Target, a dTTP/UTP pyrophosphatase from Bacteroidota: MTSNPNSLFNPLPTFPKLLLASKSPRRHQLLRDSGFDFELVEIDADENYPADLTPEEICTFLAEHKSQHHQSPIQEKILVTADTIVFINNRVLNKPANAQEAAEMLTALSNQTHTVYTGVCLRNDNQTHTFYDKTEVTFHPLTAAEIQHYIENFAPYDKAGSYGVQDWMGYIGVKGIQGCFYNVMGFPIAKFYRELTAFCQNQQSRKT

Starting nanobody: EVQLVESGGGLVQAGGSLRLSCVASGIDIEFDNLAWYRQPPGNERDWVATIGDDDPGYADSVKGRFTVSRDNAKNTLYLQMNSLEPEDTATYYCWDITHLIWGQGTLVTVSS

The site had two parts. The target's basic Lys23, Arg26, Arg32, Lys95 and Lys159 met acidic residues in the nanobody's CDR1 and CDR2 loops, while its stretch from Glu152 to Tyr157 met the framework and CDR3. Numbering is sequential along each chain, with no antibody scheme. All structures and effects on binding were computed, based on how a prediction model judged the interface, and none was measured.

The first variant, Phe31Val/Gly57Lys, was predicted to be very helpful and became the current lead. In CDR1, Phe31 had rested against target Pro25, His28, Gln29 and Arg32, and the smaller valine kept only Pro25 and Gln29. In CDR2, Lys57 reached target Tyr157 and Asp158, where glycine had made no lasting contact. The binder's Asp53 lost its salt bridge to target Arg26. The added packing may have outweighed those losses, but neither mutation was tried alone.

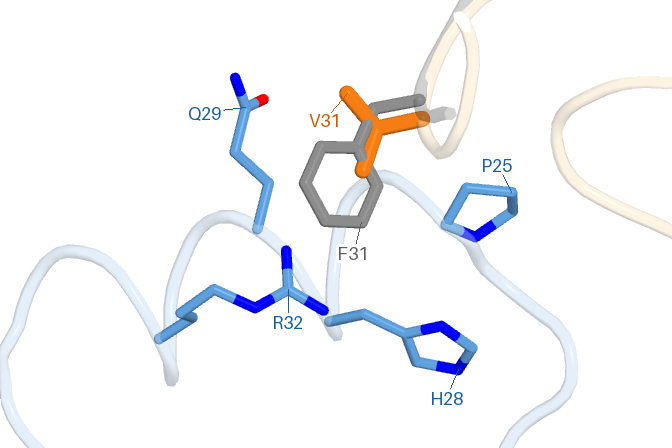
Phe31Val, with the old side chain in gray, the new one in orange, and target Pro25, His28, Gln29 and Arg32 in blue. Dashes in these pictures mark polar contacts in a single prediction; only those that persist from model to model count as bonds in the text.

Glu30Tyr/Asp55Trp was predicted to be harmful, so the lead stayed. Glu30 in CDR1 and Asp55 in CDR2 had formed salt bridges with target Arg32 and Lys23. Tyr30 instead hydrogen-bonded to target His28, and Trp55 simply lay against Lys23. Even with a new hydrogen bond from binder Asn33 to target Lys159, neutral rings seemed a poor trade for paired charges.

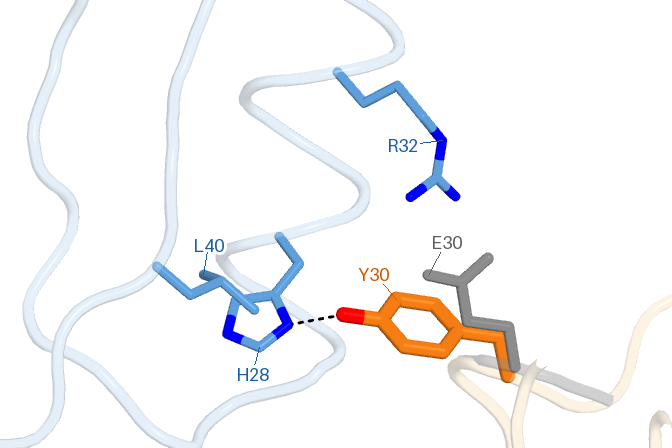
Glu30Tyr beside target His28, Arg32 and Leu40.

The CDR2 pair Gly52Asp/Asp54His was predicted to be very harmful. Gly52 had just grazed target Lys23, Pro25 and Asp158, and Asp54 had formed a salt bridge with target Lys95. The model could not place the variant confidently, so its new contacts were unknown. Crowding at 52 and the loss of an acid at 54 were both plausible causes.

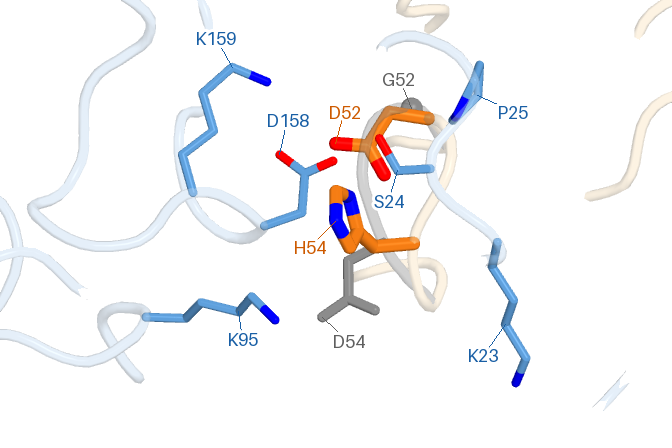
Gly52Asp/Asp54His laid onto the lead's pose, near target Lys23, Lys95 and Asp158.

Ile29Leu/His99Asn, in CDR1 and CDR3, also came out as very harmful in the prediction and gave no reliable pose. Neither original residue had steadily touched the target, so the contacts did not explain this result.

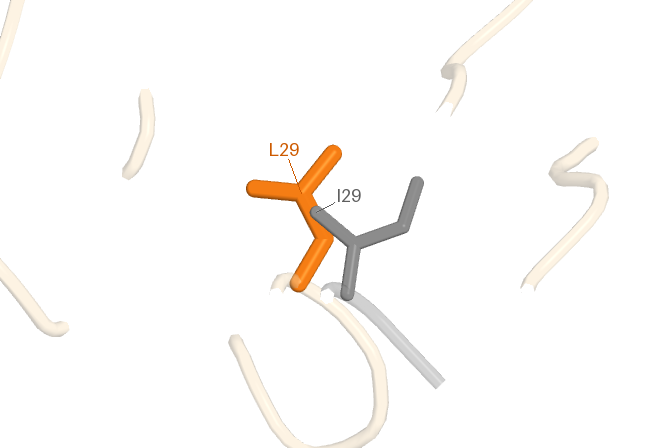
Ile29Leu, with no target residue near enough to draw.

For Gly52Asp/Asp55Ser, the predicted effect was very harmful, and the nanobody's placement became uncertain. Serine removed the charge that had paired with target Lys23, while an aspartate at 52 may have been repelled by target Asp158.

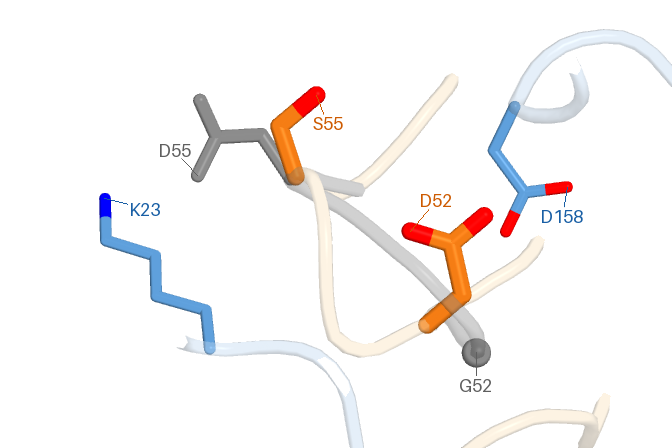
Gly52Asp/Asp55Ser overlaid on the lead's pose, with target Lys23 and Asp158.

Asp53Glu/Asp54Leu was predicted to be very harmful, leaving no trustworthy complex. Asp53 had formed a salt bridge with target Lys159 and, through its backbone, a hydrogen bond with target Asp158. Glutamate kept the charge but may have held it too far out, and leucine could not replace the salt bridge to target Lys95.

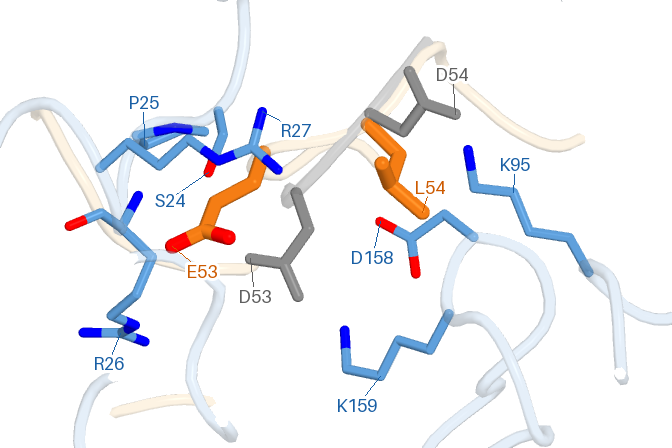
Asp53Glu/Asp54Leu on the lead's pose, among target Arg26, Lys95, Asp158 and Lys159.

The model judged Asp53Gln/Trp95His very harmful and could not settle on a pose. Glutamine took away the charge facing target Lys159. In CDR3, Trp95 had hydrogen-bonded to the backbone of target Asn153, which the smaller histidine might not have reached.

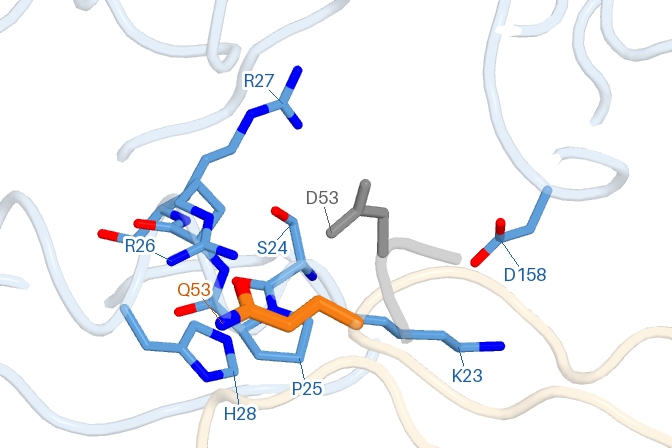
Asp53Gln laid onto the lead's pose, near target Ser24, Arg26 and Asp158.

Val31Arg/Ile97Trp was predicted to be very harmful, again without a dependable structure. Val31 had sat against target Pro25 and Gln29, and Ile97 in CDR3 against target Phe154. Both replacements were much larger and may not have fit, and arginine also brought positive charge toward an already basic surface.

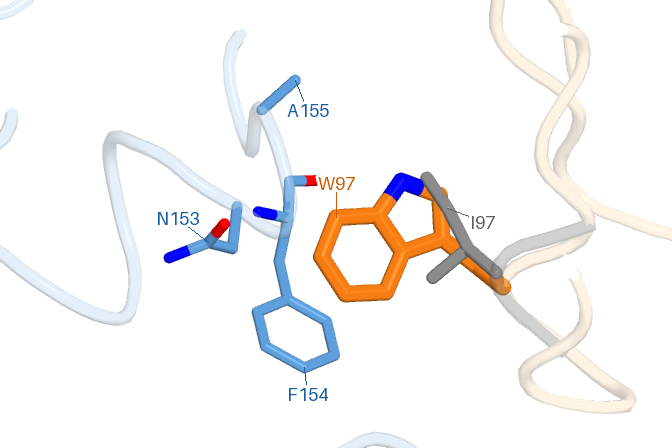
Ile97Trp overlaid on the lead's pose, beside target Asn153, Phe154 and Ala155.

With Gly52Gln/Asp54Tyr, the prediction was very harmful and the docking unresolved. The pair put a long side chain where glycine had lain close to the target, and removed the acidic partner of target Lys95. Either could have been responsible.

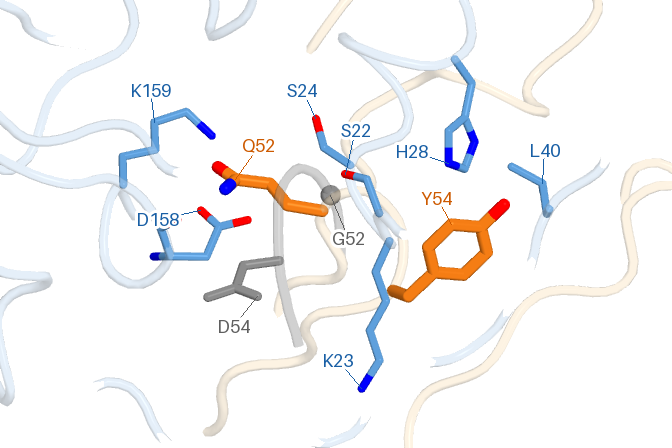
Gly52Gln/Asp54Tyr on the lead's pose, with target Lys23, Ser24, Asp158 and Lys159.

Asn33Asp/Leu100Tyr was predicted to be helpful and became the current lead. In CDR1, Asn33 had only brushed target Arg26, Lys159 and Gln166. Aspartate, similar in size but charged, formed salt bridges with the first two, despite lying near the target's acidic Asp158 and Asp167. In CDR3, Tyr100 kept leucine's contact with target Phe154 and added Trp168, a natural setting for an aromatic ring.

The binder's Asp53 also changed partners, leaving target Lys159 and the like charge of Asp158 to hydrogen-bond with Ser24 and touch Pro25. Charge pairing, aromatic packing or both may have produced the gain.

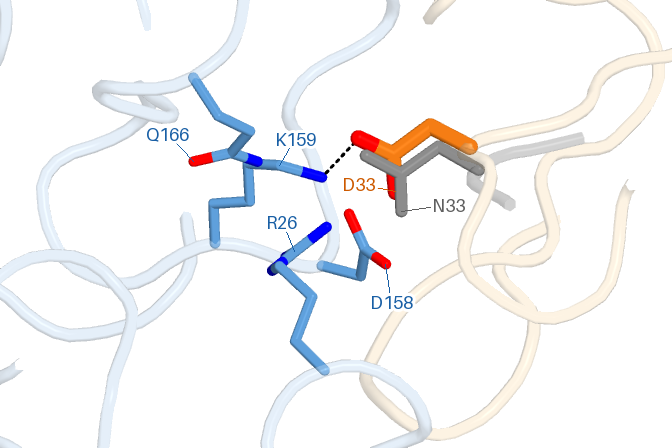
Asn33Asp among target Arg26, Asp158, Lys159 and Gln166.

Gly52Ile/Asp53Asn was computed to be very harmful and yielded no convincing pose. In the new lead, Asp53 held target Ser24 by a hydrogen bond and Arg26 by both a salt bridge and a hydrogen bond to its backbone. Asparagine lacked the charge for that bridge, and branched isoleucine may have crowded target Pro25 and Asp158.

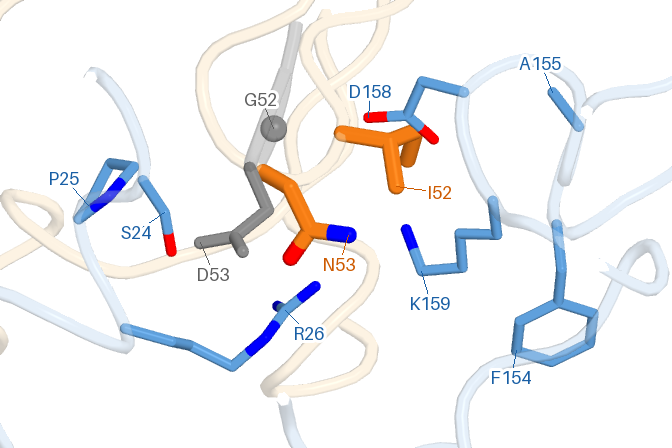
Gly52Ile/Asp53Asn laid onto the lead's pose, near target Ser24, Pro25, Arg26 and Asp158.

In CDR1, Val31Tyr/Asp33Ser was predicted to be very harmful, with the binding mode left uncertain. Serine could not keep the salt bridges to target Arg26 and Lys159, and tyrosine returned a bulky ring to the spot beside target Pro25 and Gln29.

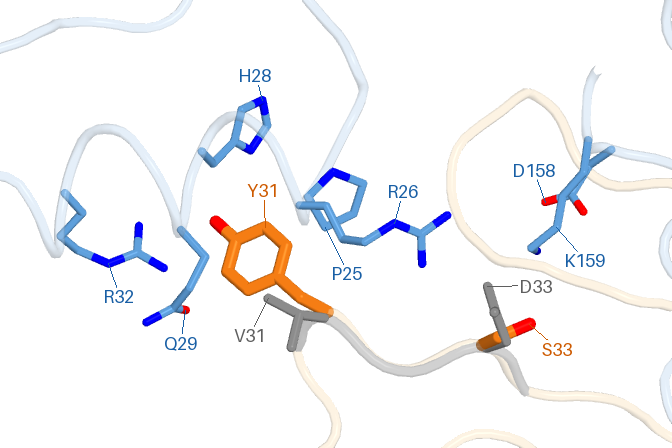
Val31Tyr/Asp33Ser on the lead's pose, with target Pro25, Arg26, Gln29 and Lys159.

Asp33Glu/Gly52Tyr likewise was predicted to be very harmful and could not be placed reliably. The longer acid may have missed the geometry that let Asp33 bridge target Arg26 and Lys159, but a ring in place of Gly52 could have been enough by itself.

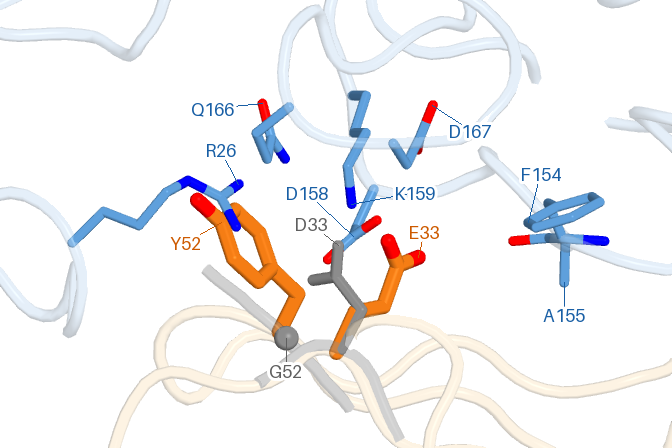
Asp33Glu/Gly52Tyr overlaid on the lead's pose, near target Arg26, Asp158 and Lys159.

Asp32Ser/Thr50Val was predicted to be helpful and was carried forward as the current lead. In CDR1, Asp32 had made no stable contact, and serine lightly touched target Pro25 and Arg26. In CDR2, Thr50 had hardly met target Ala155, whereas valine packed against it, plausibly because a methyl suited that nonpolar neighbor better than a hydroxyl.

Elsewhere, binder Asp28 gained a salt bridge to target Arg32, and binder Tyr37 and Gly52 gained hydrogen bonds to target Asn153 and Asp158, respectively. Binder Asp33 no longer lay near target Asp167, while Val31 and Asp53 lost contact with target Pro25. The benefit could not be assigned to either mutation alone.

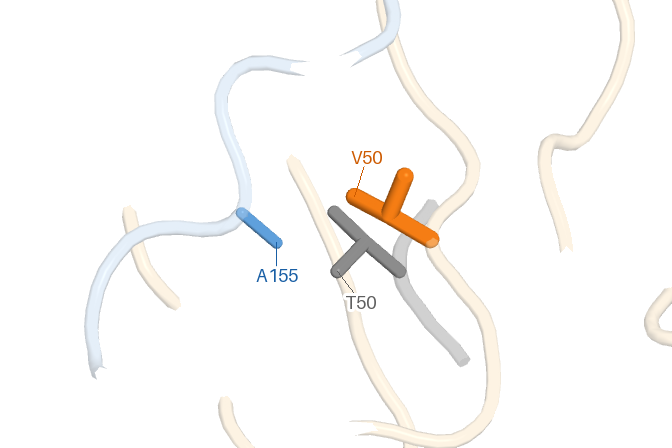
Thr50Val beside target Ala155.

The prediction for Val50Leu/Gly52Tyr was very harmful, with no well-defined complex. Leucine may have been too long to sit against target Ala155, and tyrosine may have disrupted the hydrogen bond from Gly52's backbone to target Asp158.

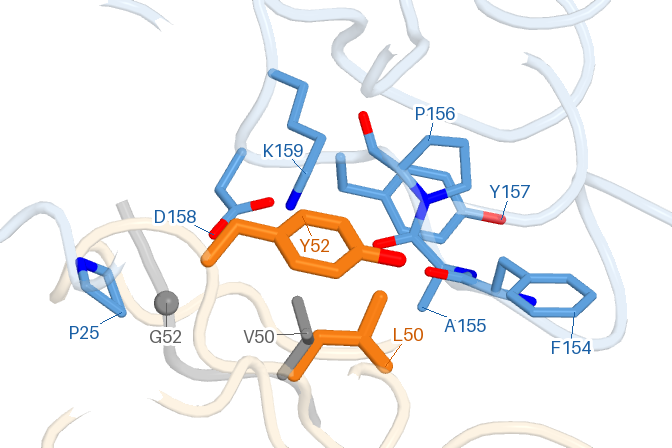
Val50Leu/Gly52Tyr laid onto the lead's pose, with target Ala155, Tyr157 and Asp158.

Asp53Phe/Asp54Tyr was predicted to be very harmful. The aspartates had formed salt bridges with target Arg26 and Lys95, and Asp53 had hydrogen-bonded to target Ser24 and Asp158. Both rings instead leaned on target Lys23, with Phe53 also touching target His28, and binder Asp28 lost its bridge to target Arg32. Packing apparently could not replace that polar network.

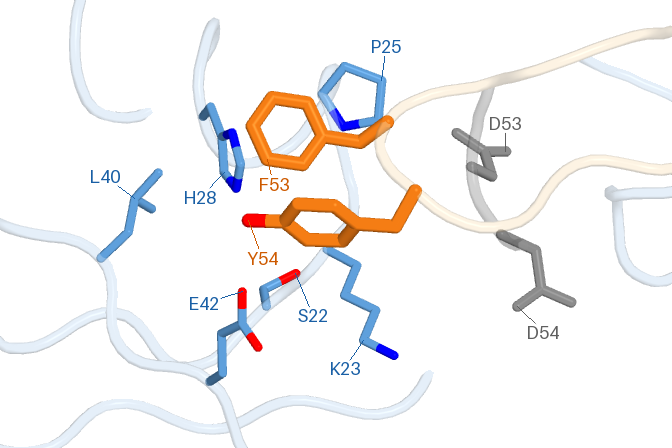
Asp53Phe/Asp54Tyr, with the old binder laid onto the new pose, near target Lys23, Pro25 and His28.

Val31Asn/Asp53Gln came out as very harmful in the model. Asn31 kept valine's contact with target Gln29 and added a hydrogen bond to it. Gln53 kept the backbone bond to target Asp158 but lost Ser24 and Arg26. The links from binder Asp28 to target Arg32 and binder Gly52 to target Asp158 also went, though binder Trp95 gained contact with target Phe154. The lost acid was a likely cause, but it was not isolated.

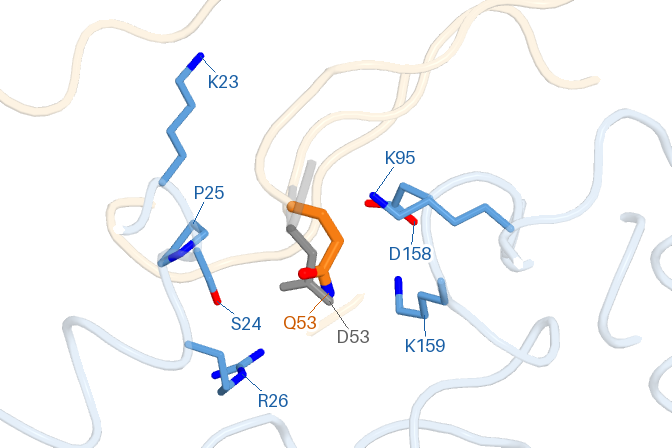
Asp53Gln among target Ser24, Pro25, Arg26 and Asp158.

The best design overall carried Phe31Val/Asp32Ser/Asn33Asp/Thr50Val/Gly57Lys/Leu100Tyr. Together, these mutations were predicted to be very helpful relative to the start, and the interface was modelled with confidence.

Final nanobody: EVQLVESGGGLVQAGGSLRLSCVASGIDIEVSDLAWYRQPPGNERDWVAVIGDDDPKYADSVKGRFTVSRDNAKNTLYLQMNSLEPEDTATYYCWDITHYIWGQGTLVTVSS

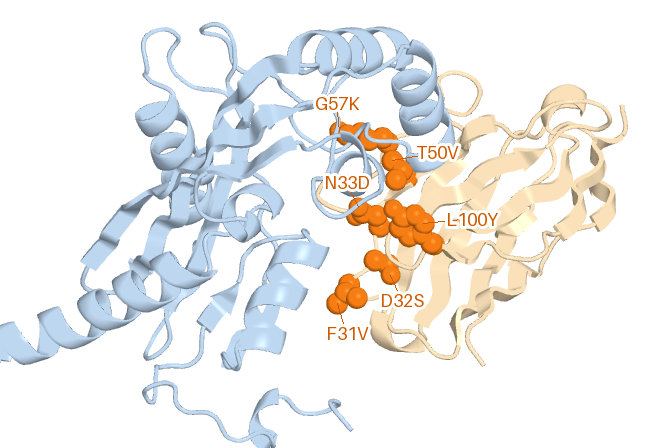
The final complex, with the target in pale blue, the binder in pale orange and the mutated side chains as orange spheres.

Against this target, the predictions favored acidic loops facing the basic patch. Binder Asp28 and Glu30 paired with target Arg32, Asp33 with Arg26 and Lys159, Asp53 with Arg26, Asp54 with Lys95, and Asp55 with Lys23.

Around those charges, they favored compact valines at binder positions 31 and 50, against target Gln29 and Ala155, and a long lysine at 57 along target Tyr157 and Asp158. Binder Ile97 and Tyr100 covered target Phe154, with the tyrosine also touching Tyr171 and hydrogen-bonding to the backbone of Trp168. The binder's aromatic Tyr37, Trp47 and Trp95 held the target's Glu152 to Tyr157 stretch.

The predictions disfavored giving Gly52 a side chain, replacing the salt-bridging acids, and adding bulk at binder positions 31, 50 or 97. Because every mutation came paired with another, these were patterns rather than isolated effects, best supported for keeping Gly52, Asp53 and Asp54.